Interviewer: An aspartate on a target helix meets both an arginine and a histidine from our 90-residue minibinder. The target is a response regulator receiver domain-containing protein from Pseudorhodoferax.

Target sequence: MHSHSAFAYKGGPSRSLASSEASLPNDSGLSPMPQRVFLVEDNPLIRQTMTEMLEDVAGACVVAWADSEQPAIAQMRREPWDVALVDLFLREGSGLGVARAFMQRAAHQRLYVVTNYATPDIRERCMRQRVDGVFDKSTELDRLLAALEHGDSA

Starting binder: QNREEVDRLLRLLRHMIKLNAQQLAANGGDEEAFREFYRDFRRMFYELKRDGIITEEELEEQMQWLTRELRKAFRKAQEEAEEEEEEEEQ

Predicted starting complex, target first:
Amino acid sequence: MHSHSAFAYKGGPSRSLASSEASLPNDSGLSPMPQRVFLVEDNPLIRQTMTEMLEDVAGACVVAWADSEQPAIAQMRREPWDVALVDLFLREGSGLGVARAFMQRAAHQRLYVVTNYATPDIRERCMRQRVDGVFDKSTELDRLLAALEHGDSA
Amino acid sequence: QNREEVDRLLRLLRHMIKLNAQQLAANGGDEEAFREFYRDFRRMFYELKRDGIITEEELEEQMQWLTRELRKAFRKAQEEAEEEEEEEEQ
């Protein structure tokens, strides 16, 4: 018996990878300081790989991480951060709770939900918490990286 | 000519492949899901070579790396499934 898993891989990032490397030179609005990223992710291997990608490719700095809702909220209130990347499904609590806790945040702070379950319903629920974007971890990583570059210039 | 840009592109691709393979394993992807994953990225590497972005040698290196990473992730997914079955039987 063969079944189609809801989590079966559905396409690659082939369309956007070449264009992400065609960036224009020298946008004078860019800050030379690395973005400070707070990462909320409960899988330690995924967390390590995301950290490496953010630092190696986006030039960001992961300044802290948490694997659950309440520790994430507590740390995010104490730590300086420019971008929060929040997974919805956590060991304890939910990323939606984290997003809700930060509906009001500083003008420079961006909160993105990054999840394997970015269905239309999930995206709508996230948008009601005033998140700055929702990205599928499997298919939209190039869009996330582009948002890190573009969102900072606002 | 754009060696630095190609190197950065290949690093990005390797991070993305690794992350996606880890997610597929953590979400219980079966053998067919990993094969589909392999075919998508193989196609992408062949297109990069066809378009002159990477060399034949670079294509071979990335394909060997891709195979090793996916085999590693699939084996880990199988080990986790076996551990869950043993715990449920107890």
């Amino acid at each position: 018996m063969h079944s189609h898993s809801a989590f079966a891989y559905k396409g690659g990032p082939s369309r956007s990878l070449a264009s992400s490397e065609a960036s224009l030179p020298n946008d004078s609005g860019l800050s030379p300081m690395p973005q400070r990223v707070f990462l909320v992710e409960d899988n330690p291997l995924i967390r390590q790989t995301m950290t490496e990608m953010l630092e190696d490719v986006a030039g960001a700095c992961v300044v802290a991480w948490a694997d659950s809702e309440q520790p994430a909220i507590a740390q995010m209130r104490r730590e300086p951060w420019d971008v929060a990347l929040v997974d919805l499904f956590l060991r304890e609590g939910s990323g939606l709770g984290v997003a809700r806790a930060f509906m009001q945040r500083a003008a420079h702070q961006r909160l993105y939900v990054v999840t394997n379950y970015a269905t239309p319903d999930i995206r709508e629920r996230c948008m009601r918490q005033r998140v700055d974007g929702v990205f599928d971890k499997s298919t939209e990583l190039d869009r996330l990286l582009a948002a890190l570059e573009h969102g900072d210039s606002a | 000519q754009n060696r630095e840009e190609v190197d950065r592109l290949l690093r990005l691709l390797r991070h993305m492949i690794k992350l996606n393979a880890q997610q597929l394993a953590a979400n219980g992807g079966d053998e067919e899901a990993f094969r589909e994953f392999y075919r998508d990225f193989r196609r992408m590497f062949y297109e990069l070579k066809r378009d002159g972005i990477i060399t034949e040698e670079e294509l071979e290196e990335q394909m060997q790396w891709l195979t090793r990473e996916l085999r590693k992730a699939f084996r880990k997914a199988q080990e986790e499934a076996e551990e869950e079955e043993e715990e449920e039987e107890q």

What surrounds that aspartate?

Designer: It is target Asp56, beside a greasy patch that includes Met53, Val57 and Leu141. The binder's first helix lies across this patch, while its second reaches the target's N-terminal stretch. Every structure and binding outcome here is computed rather than measured.

Interviewer: How does the binder's Asp30 to Pro mutant rank against the starting design?

Designer: Level, as predicted. The binder settles differently, but neither residue at this loop position keeps hold of the target.

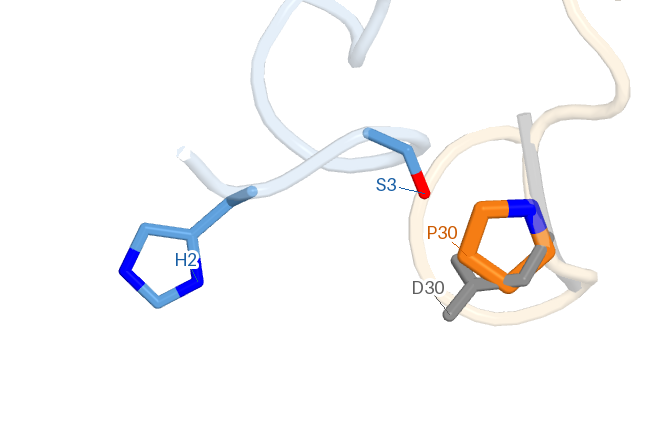
Asp30 to Pro near target His2 and Ser3, with the old side chain gray, the new one orange and target residues blue. Here and below, any dashes link polar atoms that lie close in one sampled model; some don't hold up in repeat predictions, and the text doesn't count them.

Interviewer: Does His15 to Tyr make the binder less effective?

Designer: No, it is predicted to be more effective and becomes the current lead. Tyrosine keeps histidine's contacts with target Glu52 and Met53 and a hydrogen bond to Asp56, and also rests against Asp56 and Val57. The longer ring probably covers more surface while still offering a polar group. The binder moves too, trading contacts elsewhere.

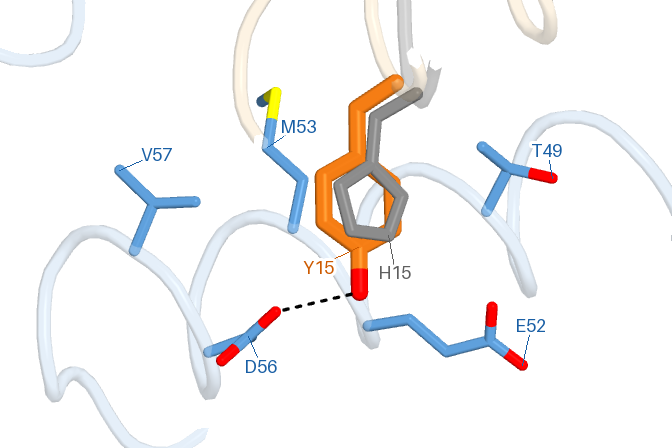
His15 to Tyr with target Glu52, Met53, Asp56 and Val57.

Interviewer: After Leu24 to Phe, does binding go down?

Designer: No, modelled binding stays level. Leucine touches target Ala8, whereas phenylalanine finds no lasting partner. As the binder readjusts, its Gln23 picks up target Lys137, perhaps compensating.

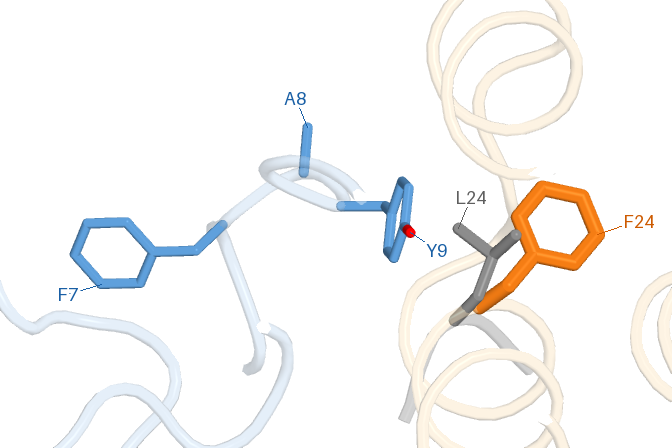
Leu24 to Phe beside target Phe7, Ala8 and Tyr9.

Interviewer: How does Glu88 to Asp look?

Designer: Unremarkable, with predicted binding unchanged. The binder sits a little differently, but neither acid engages the target from the end of the third helix.

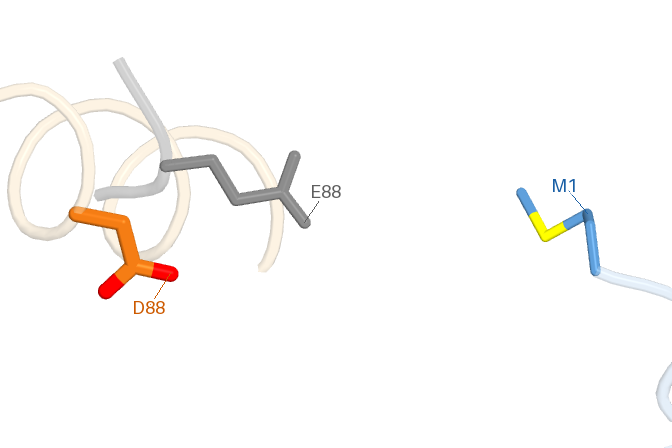
Glu88 to Asp with target Met1.

Interviewer: Does Leu12 to Met give better affinity than the current lead?

Designer: No, computed affinity is about equal. Both side chains lie against target Asp142 and Leu145, so methionine seems to do the same hydrophobic job.

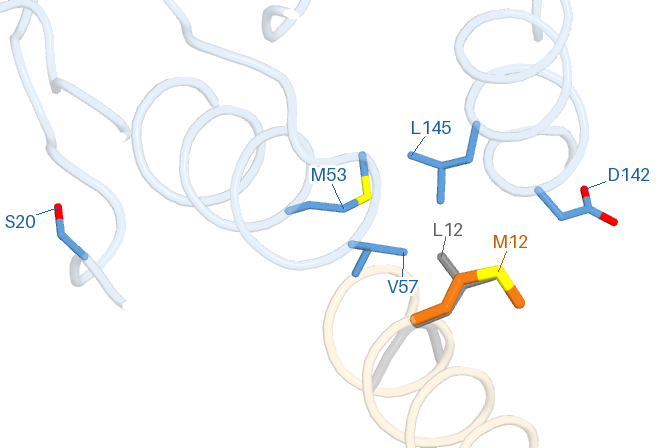
Leu12 to Met among target Met53, Val57, Asp142 and Leu145.

Interviewer: Does the Leu19 to Asn mutant show enhanced affinity?

Designer: No, predicted affinity is greatly diminished. Leucine nestles among target Ile46, Thr49, Met50 and Met53, while the mutant has no reliable placement. Burying a polar amide in such greasy surroundings is probably costly.

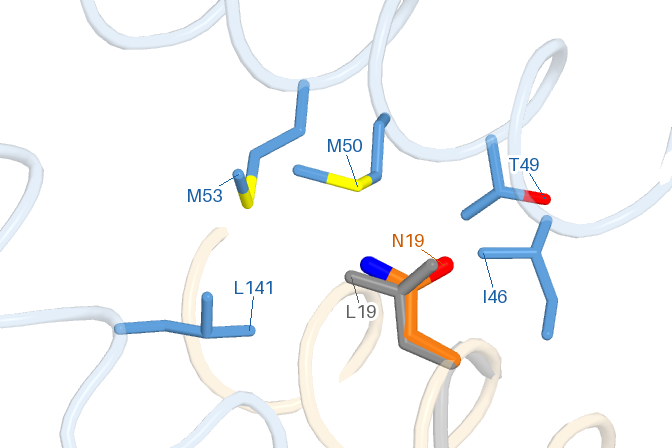
Leu19 to Asn, overlaid on the earlier pose, with target Ile46, Thr49, Met50 and Met53.

Interviewer: Where does Lys18 to His together with Leu19 to Phe rank?

Designer: Far below the current lead in predicted binding. Binder Lys18 normally leans on target Thr49, next to the Leu19 pocket, but this mutant yields no trustworthy arrangement. Phenylalanine may be too bulky there, though I cannot separate the two substitutions.

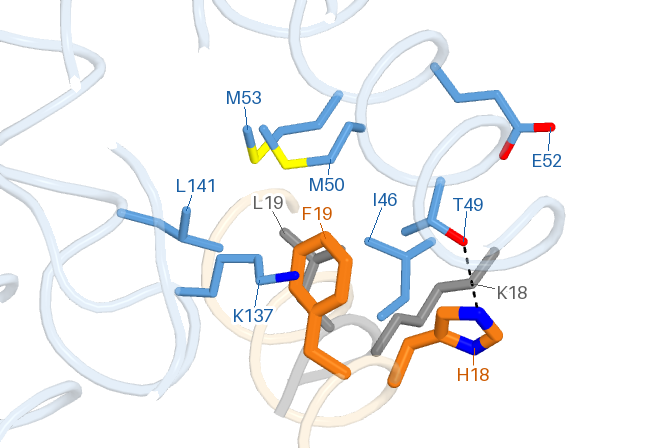
Lys18 to His and Leu19 to Phe near target Ile46, Thr49, Met50, Glu52 and Met53.

Interviewer: Does Asn27 to Ala weaken the binder?

Designer: No, it is expected to be equally effective. Asparagine touches target Phe7 and alanine does not, suggesting that this contact is dispensable.

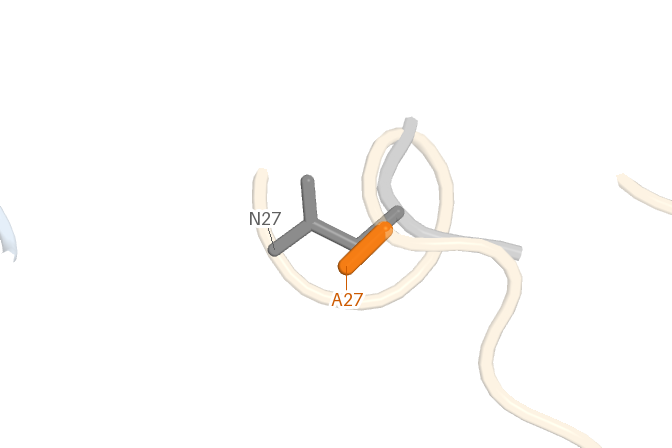
Asn27 to Ala, with the old binder overlaid on the new pose and no target residue close enough to draw.

Interviewer: With Lys18 to Arg, does binding drop?

Designer: No, the prediction stays level. Arginine keeps the contact with target Thr49 and adds a salt bridge to Glu52, while binder Lys76 loses target Leu45. An ion pair competing with water may be worth little.

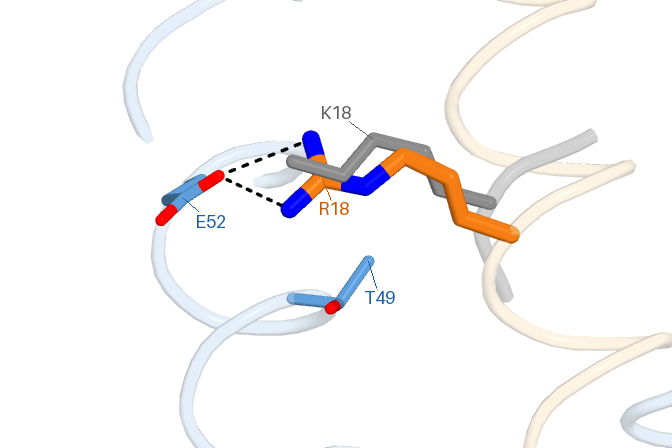
Lys18 to Arg with target Thr49 and Glu52.

Interviewer: What is the outlook for Leu19 to Ile?

Designer: Promising: predicted binding improves, and this becomes the current lead, with Tyr15 retained. Isoleucine keeps target Thr49, Met50 and Met53 but gives up Ile46, so the contacts alone don't explain the gain. Its branching may simply fit the pocket better.

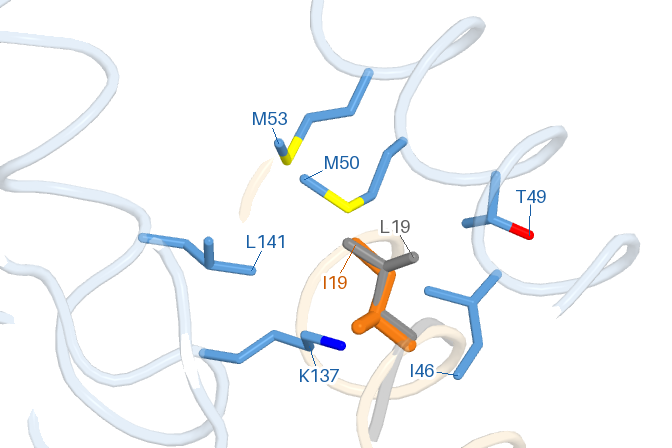
Leu19 to Ile, with the old binder overlaid on the new pose, among target Ile46, Thr49, Met50 and Met53.

Interviewer: Does Asn2 to Thr plus Leu12 to Phe give better affinity?

Designer: Yes, modelled affinity is better, and both substitutions join the current lead. Position 2 holds no target residue before or after. Phenylalanine keeps leucine's partners, target Asp142 and Leu145, and also reaches target Leu24, Met53 and Leu141. A broad ring bridging these hydrophobic residues is the likelier cause, but neither substitution appears alone.

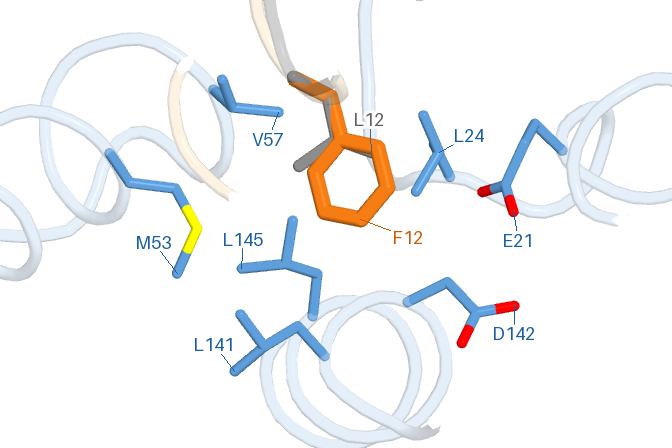
Leu12 to Phe among target Leu24, Met53, Leu141, Asp142 and Leu145.

Interviewer: Is affinity enhanced in the Phe37 to Leu mutant?

Designer: No, it is predicted to be comparable. Either residue rests against target Tyr9, so a ring seems unnecessary. Contacts along the binder's first helix reshuffle without net benefit.

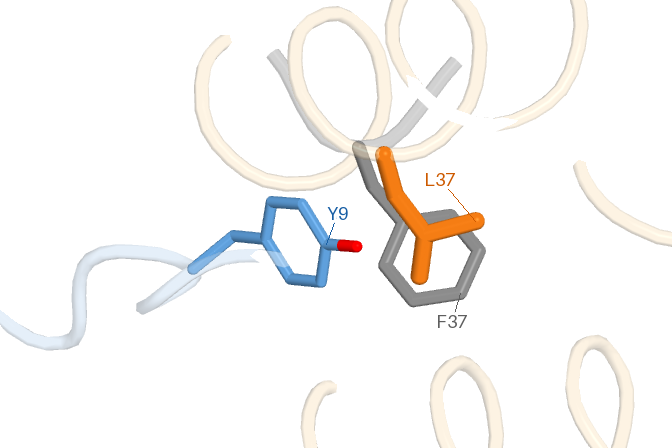
Phe37 to Leu beside target Tyr9.

Interviewer: How should Ala81 to Leu be ranked?

Designer: Level with the current lead, by prediction. Neither residue has a regular partner on the target, so the added bulk apparently goes unused.

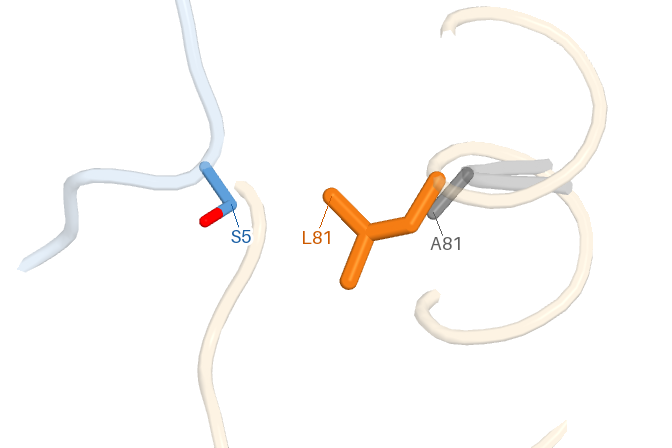
Ala81 to Leu with target Ser5.

Interviewer: Does Leu59 to Phe leave the binder less effective?

Designer: No, it is computed to be equally effective. This third-helix position stays clear of the target with either side chain.

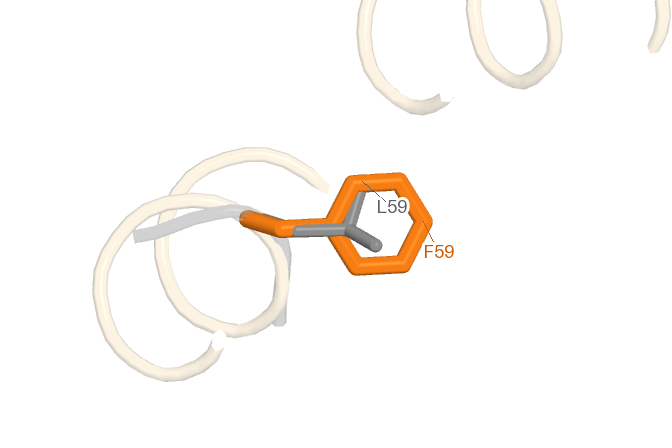
Leu59 to Phe, with no target residue close enough to draw.

Interviewer: After Asp40 to Ser with Ile53 to Val, does binding fall?

Designer: No, it is expected to stay level. Aspartate touches target Tyr9 and hydrogen-bonds to the Gly12 backbone, and serine loses both as the binder repositions. Binder position 53, in a loop, has no stable partner either way.

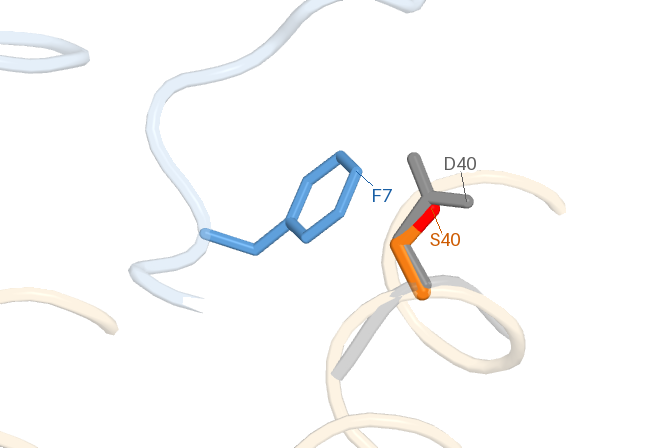
Asp40 to Ser, with the old binder overlaid on the new pose, near target Phe7.

Interviewer: How does Asp40 to Glu look?

Designer: Predicted binding is unchanged. Glutamate keeps the charge but also loses target Tyr9 and Gly12, and the binder resettles. Together with the serine mutant, this suggests that those loop contacts contribute little.

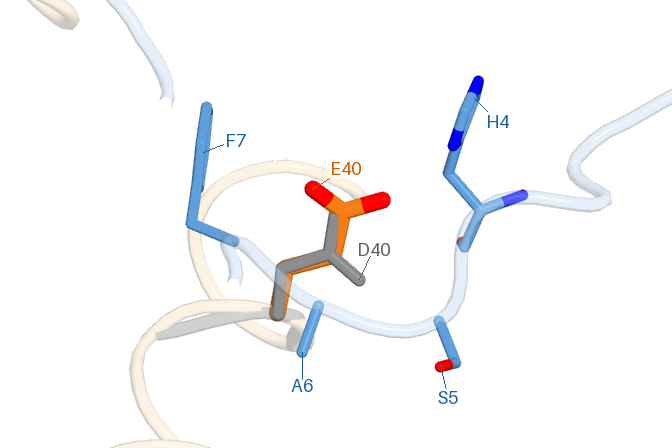
Asp40 to Glu, with the old binder overlaid on the new pose, near target His4, Ser5, Ala6 and Phe7.

Interviewer: Does Gln1 to Met give better affinity?

Designer: No, predicted affinity is about equal. The binder's placement changes, but its first residue makes no persistent contact in either form.

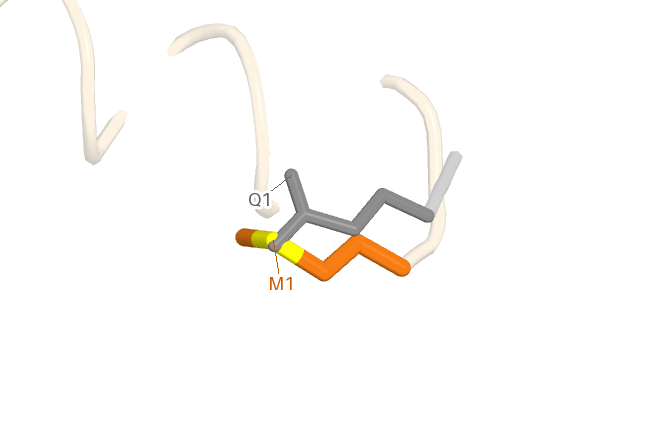
Gln1 to Met, with no target residue close enough to draw.

Interviewer: Does the Arg11 to Gly mutant show enhanced affinity?

Designer: No, computed affinity is sharply diminished. Arginine forms a salt bridge with target Asp56, and the mutant cannot be placed with confidence. Glycine removes that charge and tends to loosen helices, so either effect could be responsible.

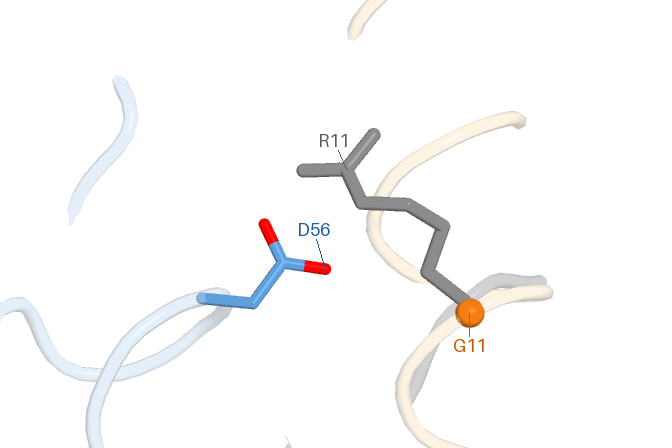
Arg11 to Gly, overlaid on the earlier pose, with target Asp56.

Interviewer: Which design comes out best overall?

Designer: The one carrying Asn2 to Thr, Leu12 to Phe, His15 to Tyr and Leu19 to Ile. It has a confidently modelled interface and is predicted to bind far better than the starting design.

Final binder: QTREEVDRLLRFLRYMIKINAQQLAANGGDEEAFREFYRDFRRMFYELKRDGIITEEELEEQMQWLTRELRKAFRKAQEEAEEEEEEEEQ

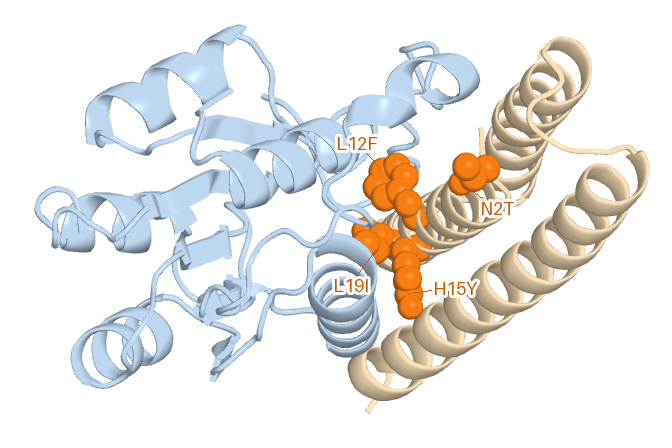
The final complex, with the target pale blue, the binder pale orange and side chains that differ from the start as orange spheres.

Interviewer: So what does this target want from a binder?

Designer: The predictions favor one helix presenting well-fitted hydrophobic side chains, edged by polar partners for target Asp56. On the binder, that means Arg11 for the salt bridge and Tyr15 to hydrogen-bond with Asp56 while covering target Met53 and Val57. Position 12 appears to suit phenylalanine, reaching target Leu141 and Leu145, though that evidence comes from a paired substitution. Position 19 favors a branched aliphatic residue, isoleucine over leucine, against target Thr49, Met50 and Met53.

Changes at the binder's ends, on its third helix or facing the target's N-terminal loop make little predicted difference. The substitutions to avoid are glycine at 11, a polar residue like asparagine at 19, and histidine at 18 combined with phenylalanine at 19.